The target is 4-hydroxy-4-methyl-2-oxoglutarate aldolase from a Gammaproteobacteria bacterium.

Target sequence: MIKRFSTPDISDKYSDSLAINIQFRSYGKKDYFCGQVKTVQCPNDNSKVKEILSQDGSGKVLLVDGNGSSKVALLGDMIAKQAIENSWEGVIINGCVRDVEILKDLPLGIFAIGSCPVRSKKENKGTLGQPVEIGSILVDEGFWVYADESGVLVSKTKLETS

Starting antibody Fv, numbered sequentially along each chain: VH: QVQLQQSGPELVRPGVSVKISCKGSGYTFTKFNIHWVKQSHAKSLEWIGVFLIEVNFANYNQKFKGRATMTVDKSSSTAYMELARLTSEDSAIYYCARPKDKKGNRWLLHYWGQGTSVTVSS VL: DIVLTQSPASLAVSLGQRATISCRASESLLYDGKNKLNWFQQKPGQPPKLLISAASNLESGVPARFIGSGSGTDFSLNIHPVEEDDTAMYFCQQTYKKPLTFGGGTKLEIK

Predicted complex (target, then binder):
């Protein structure tokens, strides 16, 4: 269970925390969440997003570098429900989602740059577990992310948020 | 005391369907997932799937997809699993199971129903 | 699907001695520093009972004489000392990848 935190307060307290310079929108019912980073890089193909979200995600946040594309959705209601099945704290997507009227009621953190009704391809493209560059910040697995309505902060280590 | 009470034994002919019930008591039924598991006499246990009651979502083992249908009646705290087009290979004991935790490790099947025997014979 | 191969299929052990049951996975079950391998005990006419999670974590209420070990693809369940109450089938189970799969089982008898 995650205690409420404030990314502005974290930013003020921890000068080493870095803000992801992307204007995310909140699509899930949880509008604040944090966890240890897992990564995907994918090019309009959500095969790797589906694959990793089918694994145990307790205490984890998936960071998806979809290269800012608005051409397809990288996550819809079915994959979001699979993430809930596997206890993911949330998903942060440099890309788009769909089924937003369903996503808003799901007990999952879902940040994305926008929505798109078009389904992505399933051609097994993309990479898992490699560092991703998102918002001009290089983020590696094992880093920590903190997300709320003010934005997303990244830290190499777990932060005290009380 | 968590309990999962399953419906009684079924003797059916090939080609028909069977619907097994699993009534949960002693906990908040809608807060936990329900799994279904098959055990044949000659074979190991087989996972049929999981139903996420809170978000009304079913995830099936591909082997059973299209034949198994998992549903829930929230008002009676009862889960159902229907298996269609039965053959003699479907003769088994079928279990419902609930994980230990609401959010954490939802794959640790700690609570089990007593099992429902299904016999398919001509 | 991940195949779990248990050995032996059955064994008979004298009261007070050690029983060893092996489980080998067709691929590594190690995920994020944890082995996604569980052990179940099943007595005749009863549903399975979870004994051990994450290869070595003893579940609440399970006697300390049940010891799980191993990592990656090779796992074992040790019971020492074996007691009368241990007559049962034992199954390993993986939760690394869906569908969840079980080993074929090992029958333990007290001779």
């Amino acid at each position: 269970m995650i205690k409420r935190f404030s990314t502005p307060d974290i930013s003020d307290k921890y000068s080493d925390s870095l803000a992801i310079n992307i204007q995310f929108r909140s699509y899930g019912k949880k509008d604040y969440f944090c966890g240890q980073v897992k990564t995907v890089q994918c090019p309009n193909d959500n095969s790797k997003v589906k694959e990793i979200l089918s694994q145990d995600g307790s205490g984890k946040v998936l960071l998806v570098d979809g290269n800012g594309s608005s051409k397809v959705a990288l996550l819809g209601d079915m994959i979001a429900k699979q993430a809930i099945e596997n206890s993911w704290e949330g998903v942060i997507i440099n890309g788009c989602v769909r089924d937003v009227e369903i996503l808003k009621d799901l007990p999952l953190g879902i940040f994305a740059i926008g929505s798109c009704p078009v389904r992505s391809k399933k051609e097994n493209k993309g990479t898992l577990g490699q560092p991703v560059e998102i918002g001009s910040i290089l983020v590696d697995e094992g880093f920590w992310v903190y997300a709320d309505e003010s934005g997303v902060l990244v830290s190499k280590t777990k932060l005290e948020t009380s | 005391q968590v309990q999962l009470q399953q419906s009684g034994p079924e003797l059916v002919r090939p080609g028909v369907s069977v619907k097994i019930s699993c009534k949960g008591s002693g906990y908040t039924f809608t807060k936990f997932n329900i799994h279904w598991v098959k055990q044949s006499h000659a074979k190991s246990l087989e996972w049929i799937g999981v139903f996420l009651i809170e978000v009304n979502f079913a995830n099936y083992n591909q082997k059973f997809k299209g034949r198994a249908t998992m549903t829930v009646d929230k008002s009676s705290s009862t889960a159902y699993m229907e298996l269609a087009r039965l053959t003699s290979e479907d003769s088994a004991i079928y279990y419902c199971a609930r994980p230990k935790d609401k959010k954490g490790n939802r794959w640790l099947l700690h609570y089990w129903g007593q099992g429902t025997s299904v016999t398919v014979s001509s | 699907d991940i195949v779990l191969t248990q050995s032996p299929a059955s064994l008979a052990v004298s009261l007070g001695q050690r029983a060893t049951i092996s489980c080998r996975a067709s691929e590594s079950l190690l995920y994020d520093g944890k082995n996604k391998l569980n052990w179940f005990q099943q007595k005749p006419g009863q549903p399975p009972k979870l004994l051990i999670s994450a290869a070595s974590n003893l579940e609440s209420g399970v006697p300390a004489r049940f010891i799980g070990s191993g990592s990656g693809t090779d796992f074992s369940l040790n019971i020492h000392p074996v007691e009368e109450d241990d007559t049962a089938m034992y199954f390993c189970q993986q939760t690394y990848k869906k569908p969840l799969t079980f080993g074929g089982g090992t029958k333990l008898e007290i001779k």

All structures and binding effects described here are computed predictions, not measurements.

Q: VL Tyr31 packs against target Gln55 and Asp56 and hydrogen-bonds to the Asp56 backbone. What does VL Y31F do?

A: It is predicted to diminish binding, so the starting design remains the reference, the best design so far. Phe31 lies against target Ile52 and Gln55 but leaves Asp56, probably because it lacks the hydroxyl that made the bond.

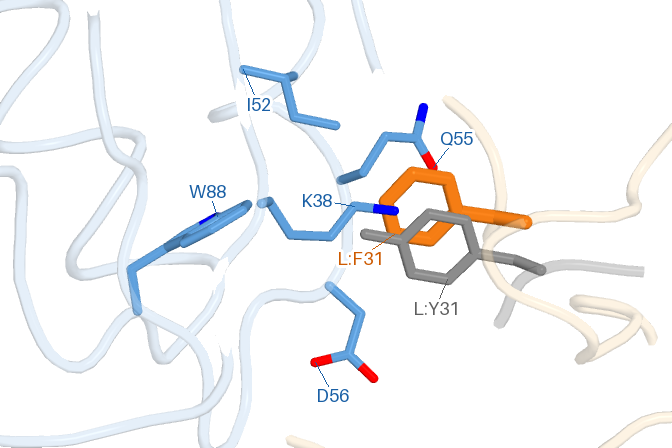
VL Y31F near target Ile52, Gln55 and Asp56, with the old side chain gray, the new one orange and target residues blue. Dashes in these pictures mark polar contacts in a single prediction; the text follows the consensus of the predictions, so the two can differ.

Q: VL Tyr96 makes a backbone hydrogen bond to target Gln55. How does VL Y96N fare?

A: The modelled interface improves, and this mutant becomes the reference. Asn96 has no lasting contact with the target, so the contacts do not explain the gain.

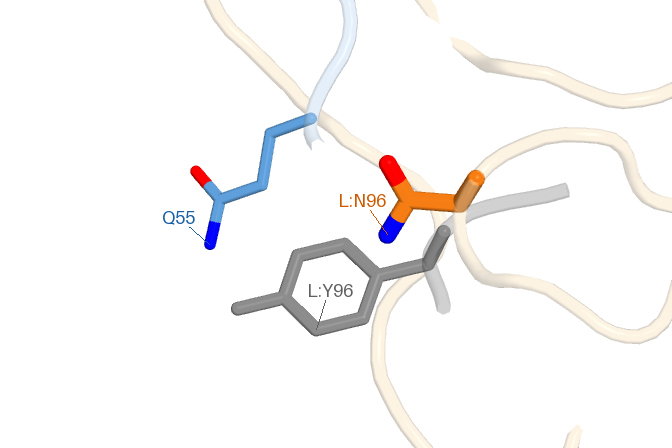
VL Y96N beside target Gln55.

Q: VH Asn56 grazes target Lys81, VH Asn59 hydrogen-bonds to Glu85, VL Tyr31 holds Gln55 and Asp56, and VL Asp32 pairs with Lys60. What follows from VH N56T and N59F with VL Y31F and D32N?

A: The mutant scores far below the reference, with no reliable binding pose. Removing hydrogen-bonding groups and a salt bridge together may be too costly, though the blame cannot be divided.

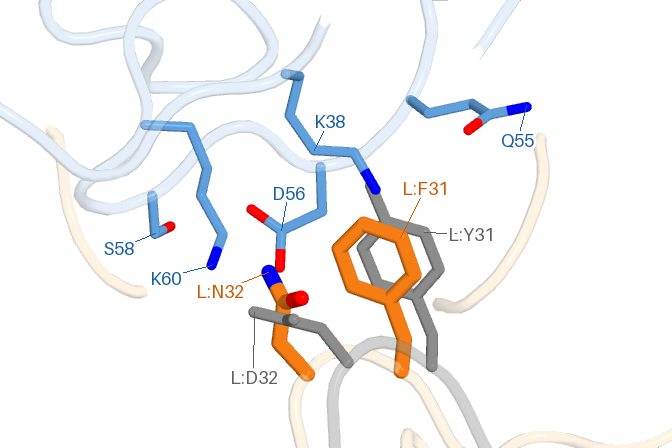
VL Y31F and D32N overlaid on the reference pose, near target Gln55, Asp56 and Lys60.

Q: VH Leu52 rests on target Ile84 and Glu85, VH Val55 on Leu106 and Pro107, and VL Lys36 forms a salt bridge with Asp56. What about VH L52K and V55I with VL K36Y?

A: The modelled interface deteriorates sharply, and the antibody's placement becomes uncertain. A charge beside hydrophobic target Ile84 is a plausible cause, but this mutant does not isolate it.

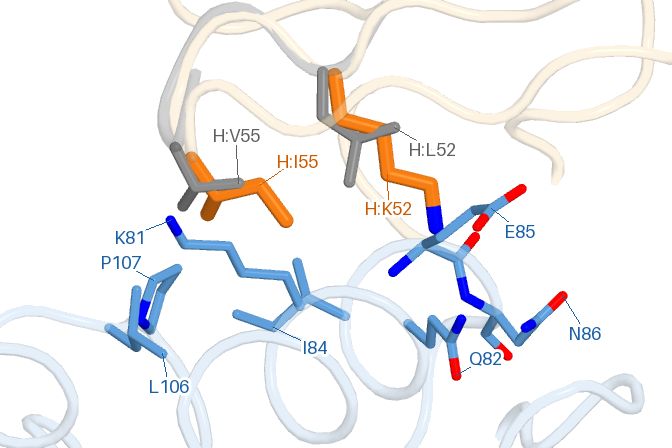
VH V55I and L52K overlaid on the reference pose, near target Ile84, Glu85, Leu106 and Pro107.

Q: VH Asn56 brushes target Lys81, VH Lys103 pairs with Glu89 close to the like-charged Lys30, and VL Lys36 pairs with Asp56. What happens with VH N56D and K103R plus VL K36Y?

A: The combination is predicted to boost binding, and all three changes are carried forward. VH Asp56 makes no steady contact, Arg103 keeps the lysine's neighbours, and Tyr36 packs on and hydrogen-bonds to target Asp56. VL Asp32 gains a salt bridge to target Lys38, while VL Tyr31 lets go of Asp56. The rearranged VL contacts may help, but no single change can be credited.

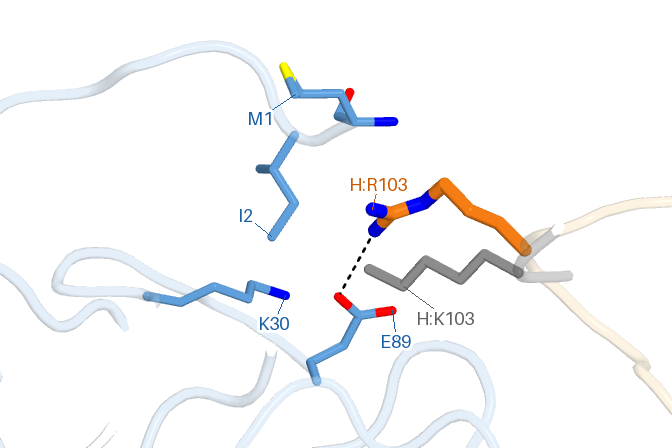
VH K103R near target Lys30 and Glu89.

Q: VH Val55 touches target Leu106 and Pro107, and VH Phe57 covers Met78, Lys81 and Gln82. VH Asn105 skims Ser58, and VH Arg106 bonds to the Ile84 backbone. How do VH V55T, F57Y, N105D and R106K fare together?

A: They are predicted to be strongly deleterious, leaving no dependable pose. Hydroxyls added at positions 55 and 57 may suit their largely nonpolar partners poorly, although the other changes could also contribute.

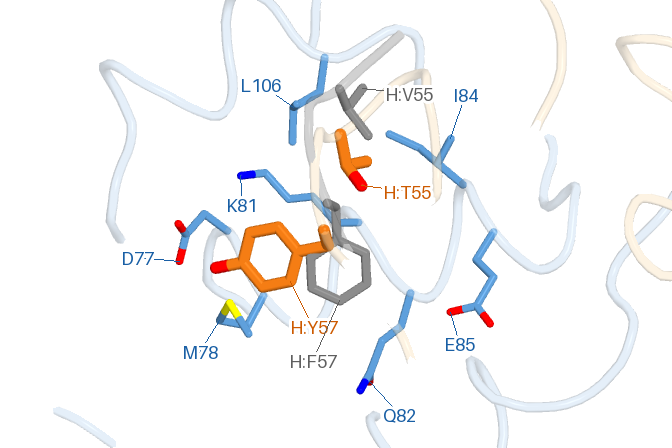
VH F57Y and V55T overlaid on the reference pose, near target Met78, Lys81, Gln82 and Leu106.

Q: VH Leu52 packs against target Ile84 and Glu85. What does VH L52K do alone?

A: Predicted binding falls steeply, and no convincing pose emerges. Despite the nearby acid, this spot seems to need nonpolar packing, and partly burying a charge is costly. This change could also account for the earlier loss in the mutant containing it.

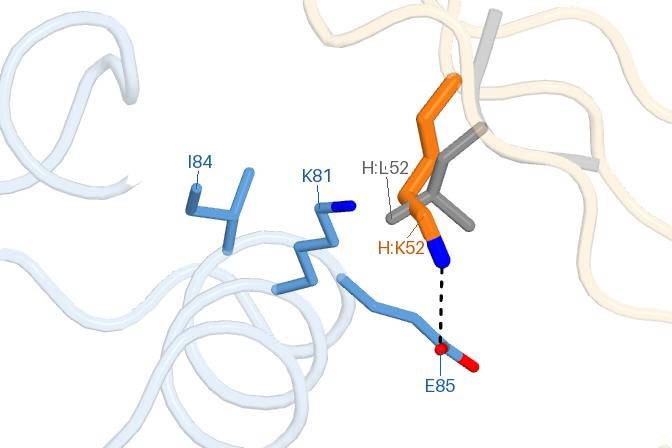
VH L52K near target Lys81, Ile84 and Glu85.

Q: VH Val50 just reaches target Glu85, VH Phe57 covers Met78, Lys81 and Gln82, and VL Tyr31 leans on Gln55. What comes of VH V50T and F57P with VL Y31I?

A: This mutant scores far below the reference and cannot be placed with confidence. Losing both aromatic rings probably removes packing surface, and proline may also distort the loop.

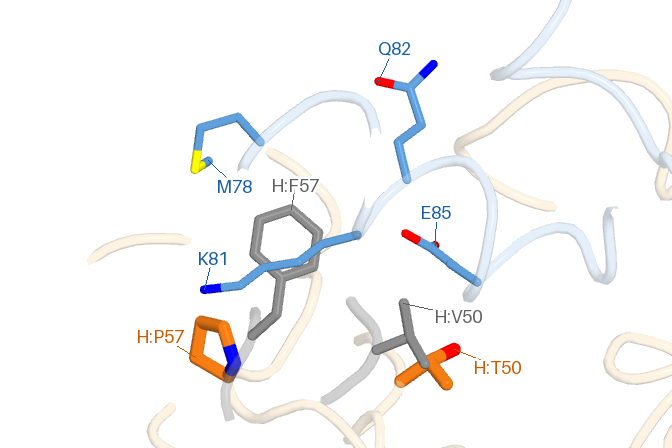
VH F57P and V50T near target Met78, Lys81, Gln82 and Glu85.

Q: VH Arg103 forms a salt bridge with target Glu89, close to Lys30. What is the effect of VH R103G?

A: It is predicted to be neutral and is not kept. Gly103 makes a backbone hydrogen bond to target Ser87, while VH Gly104 loses its own and VH Leu52 slips off Ile84. Attraction to Glu89 and repulsion from Lys30 may have roughly cancelled.

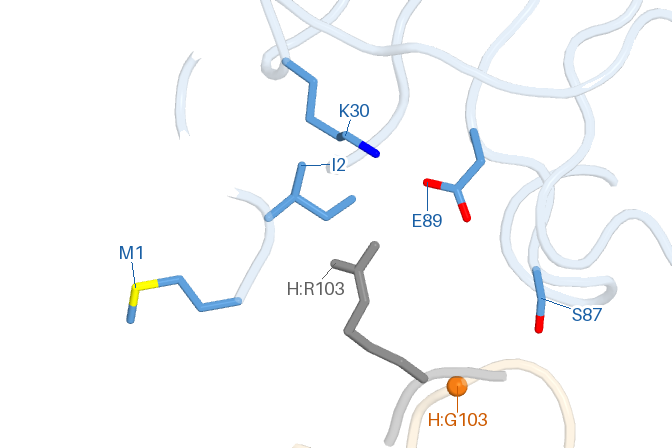
VH R103G near target Lys30, Ser87 and Glu89.

Q: VH Asp101 has no steady contact with the target. What does VH D101R do?

A: It is predicted to be beneficial and joins the reference. Arg101 makes no steady contact either, but VH Arg106 trades its bond to the target Ile84 backbone for packing on Asp56 and a hydrogen bond to Asn86. VL Lys98 also settles against Glu85. The effect is probably indirect, through loop shape or overall charge.

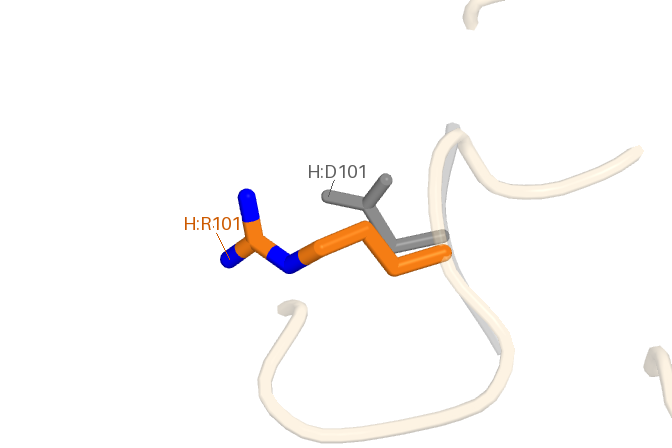
VH D101R, with no target residue close enough to draw.

Q: VH Leu52 rests on target Ile84 and Glu85, and VH Arg103 sits near Lys30. VH Gly104 bonds through its backbone to Ser87, and VH Arg106 engages Asp56 and Asn86. What about VH L52R, R103H, G104D and R106E?

A: The modelled interface deteriorates severely, with no trustworthy pose. Arg52 may repeat lysine's problem, and Glu106 could repel target Asp56, but neither is tested alone.

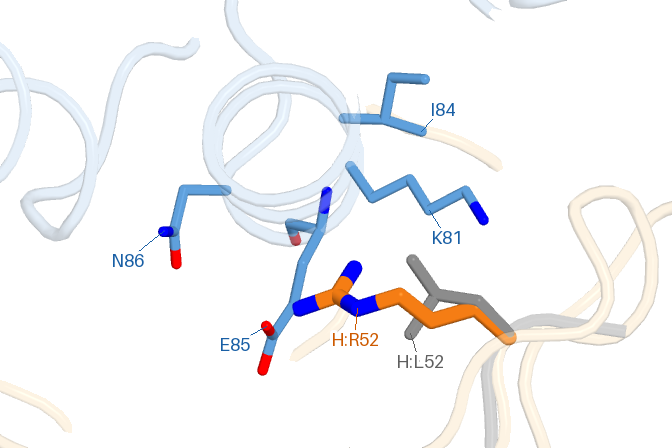
VH L52R overlaid on the reference pose, near target Lys81, Ile84 and Glu85.

Q: VH Phe57 covers target Met78, Lys81 and Gln82, VH Arg106 engages Asp56 and Asn86, and VL Tyr31 packs on Gln55. How do VH F57L and R106N with VL Y31E compare?

A: They are predicted to diminish binding greatly. Leu57 retains only target Lys81, Asn106 bonds to Ser87 instead, and Glu31 hardly reaches Gln55. VH Val55 shifts from Pro107 to Lys81, VH Gly104 gains a bond to Ser58, and VL Lys98 stops packing on Glu85. The smaller side chains seem unable to cover the same surface.

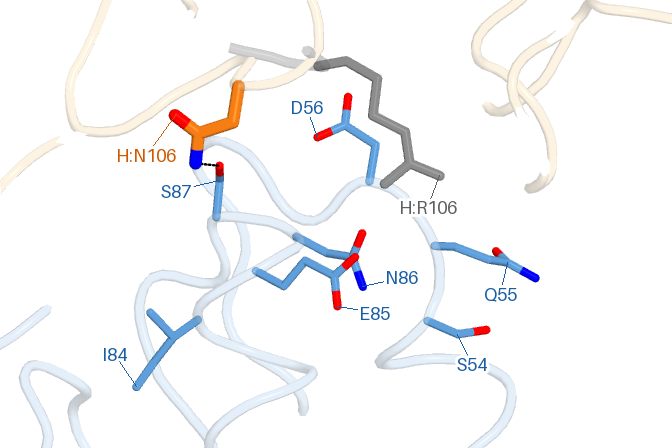
VH R106N near target Asp56, Asn86 and Ser87.

Q: VH Phe32 makes no lasting target contact. What follows from VH F32Y?

A: The mutant scores about level with the reference, which stays. Tyr32 is also out of contact, so its hydroxyl presumably finds no partner on the target.

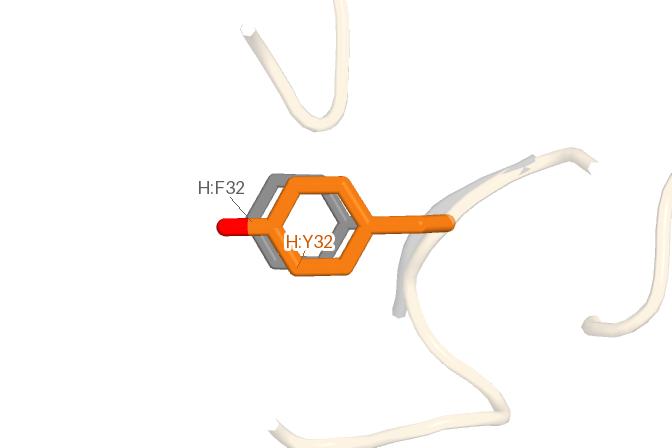
VH F32Y, with no target residue near enough to show.

Q: VH Asn33 has no steady contact, VH Val55 touches target Leu106 and Pro107, VH Trp107 lies on Glu85, and VL Tyr31 on Gln55. What happens with VH N33L, V55I and W107G plus VL Y31W?

A: The modelled interface improves, and this mutant becomes the reference. Trp31 spans target Lys38, Ile52 and Gln55 and restores the hydrogen bond to the Asp56 backbone. Ile55 extends its packing to Lys81 and Ile84. Gly107 loses contact and Leu33 only grazes Glu85, where VH Val50 and Phe57 now pack in place of VH Asn59 and VL Lys98. VH Arg106 adds a bond to the Ser54 backbone. Broader packing is a likely reason, though the credit belongs to the set.

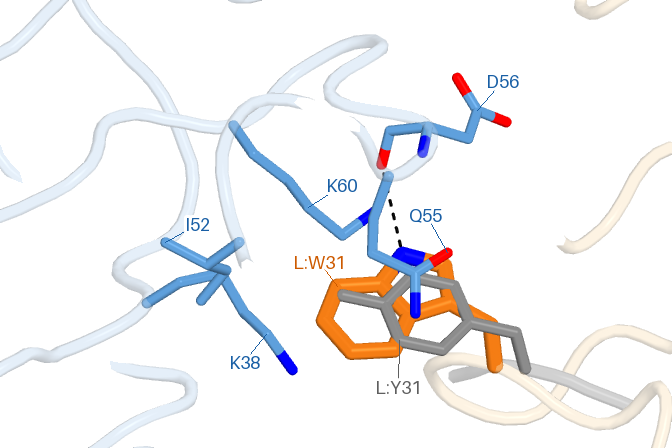
VL Y31W near target Lys38, Ile52, Gln55 and Asp56.

Q: VH Val50 packs against target Glu85. What does VH V50S do?

A: Predicted binding is essentially unchanged, and valine stays. Ser50 hydrogen-bonds to Glu85, apparently an even trade for the packing.

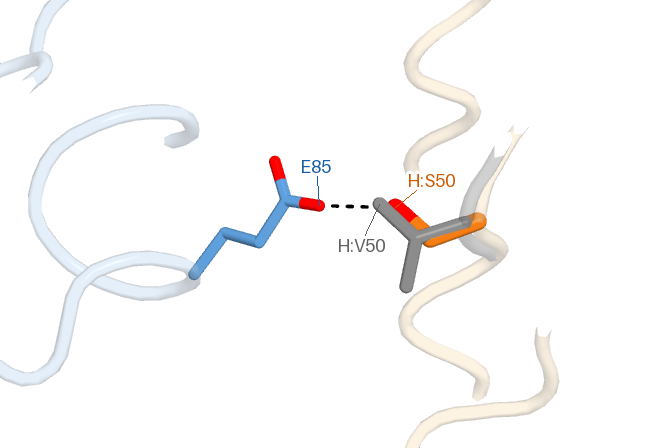
VH V50S beside target Glu85.

Q: VH Phe57 covers target Met78, Lys81, Gln82 and Glu85. VH Arg103 pairs with Glu89 near Lys30 and bonds to the Ser87 and Trp88 backbones, while VL Tyr36 hydrogen-bonds to Asp56. How do VH F57I and R103K with VL Y36F fare?

A: The set is predicted to be deleterious. Ile57 touches only target Lys81, Lys103 keeps the salt bridge without the backbone bonds, and Phe36 packs on Asp56 with no hydrogen bond. VH Ile55 loses Leu106, and VH Asn59 replaces Val50 in packing on Glu85. Since position 103 tolerated glycine, the lost ring at 57 or hydroxyl at 36 seems the likelier cause.

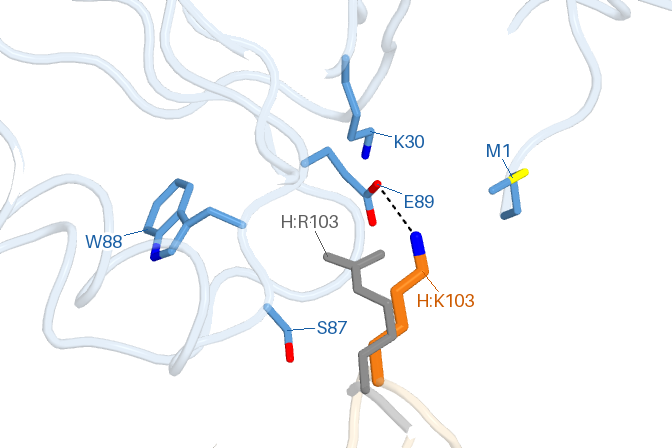
VH R103K near target Lys30, Ser87, Trp88 and Glu89.

Q: VH Arg103 contacts target Ser87, Trp88 and Glu89, with Lys30 nearby. What does VH R103H do alone?

A: It is predicted to be neutral, and arginine stays. His103 merely brushes target Ser87, suggesting again that arginine's contacts bring little net benefit beside Lys30.

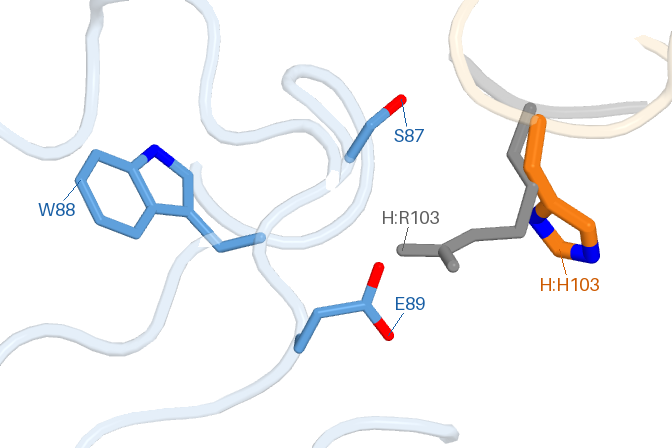
VH R103H near target Ser87, Trp88 and Glu89.

The best design overall carries VH N33L, V55I, N56D, D101R, K103R and W107G with VL Y31W, K36Y and Y96N. It scores far above the start and has a confidently predicted interface.

Final sequence: VH: QVQLQQSGPELVRPGVSVKISCKGSGYTFTKFLIHWVKQSHAKSLEWIGVFLIEIDFANYNQKFKGRATMTVDKSSSTAYMELARLTSEDSAIYYCARPKRKRGNRGLLHYWGQGTSVTVSS VL: DIVLTQSPASLAVSLGQRATISCRASESLLWDGKNYLNWFQQKPGQPPKLLISAASNLESGVPARFIGSGSGTDFSLNIHPVEEDDTAMYFCQQTNKKPLTFGGGTKLEIK

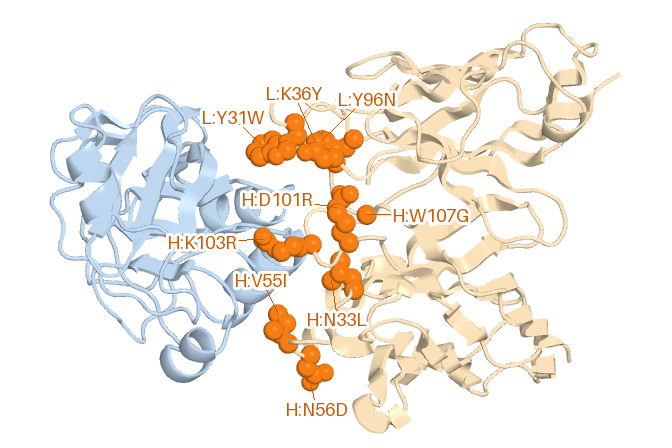
The final complex, with the target pale blue, the binder pale orange and side chains that differ from the start as orange spheres.

Against this target, the predictions favor nonpolar VH side chains over the helix spanning Met78 to Glu85 and the adjacent Leu106 and Pro107: leucine at 52, isoleucine or valine at 55, and phenylalanine at 57. At VL 31, they favor a large aromatic that can donate a hydrogen bond to the target Asp56 backbone.

The favored polar contacts join VL Tyr36 to target Asp56, VL Asp32 to Lys38 and Lys60, VH Arg106 to Ser54 and Asn86, VH Asn59 to Glu85, and VL Lys98 to Glu85 and Asn86, though none was tested alone. VH Arg101 and VL Asn96 appear to help without steady contact, while VH 32, 50 and 103 tolerate the single changes tried.

The predictions argue most directly against lysine at VH 52 and phenylalanine at VL 31. Replacing VH Phe57 or VH Arg106 also looks risky, although that evidence comes only from combined changes.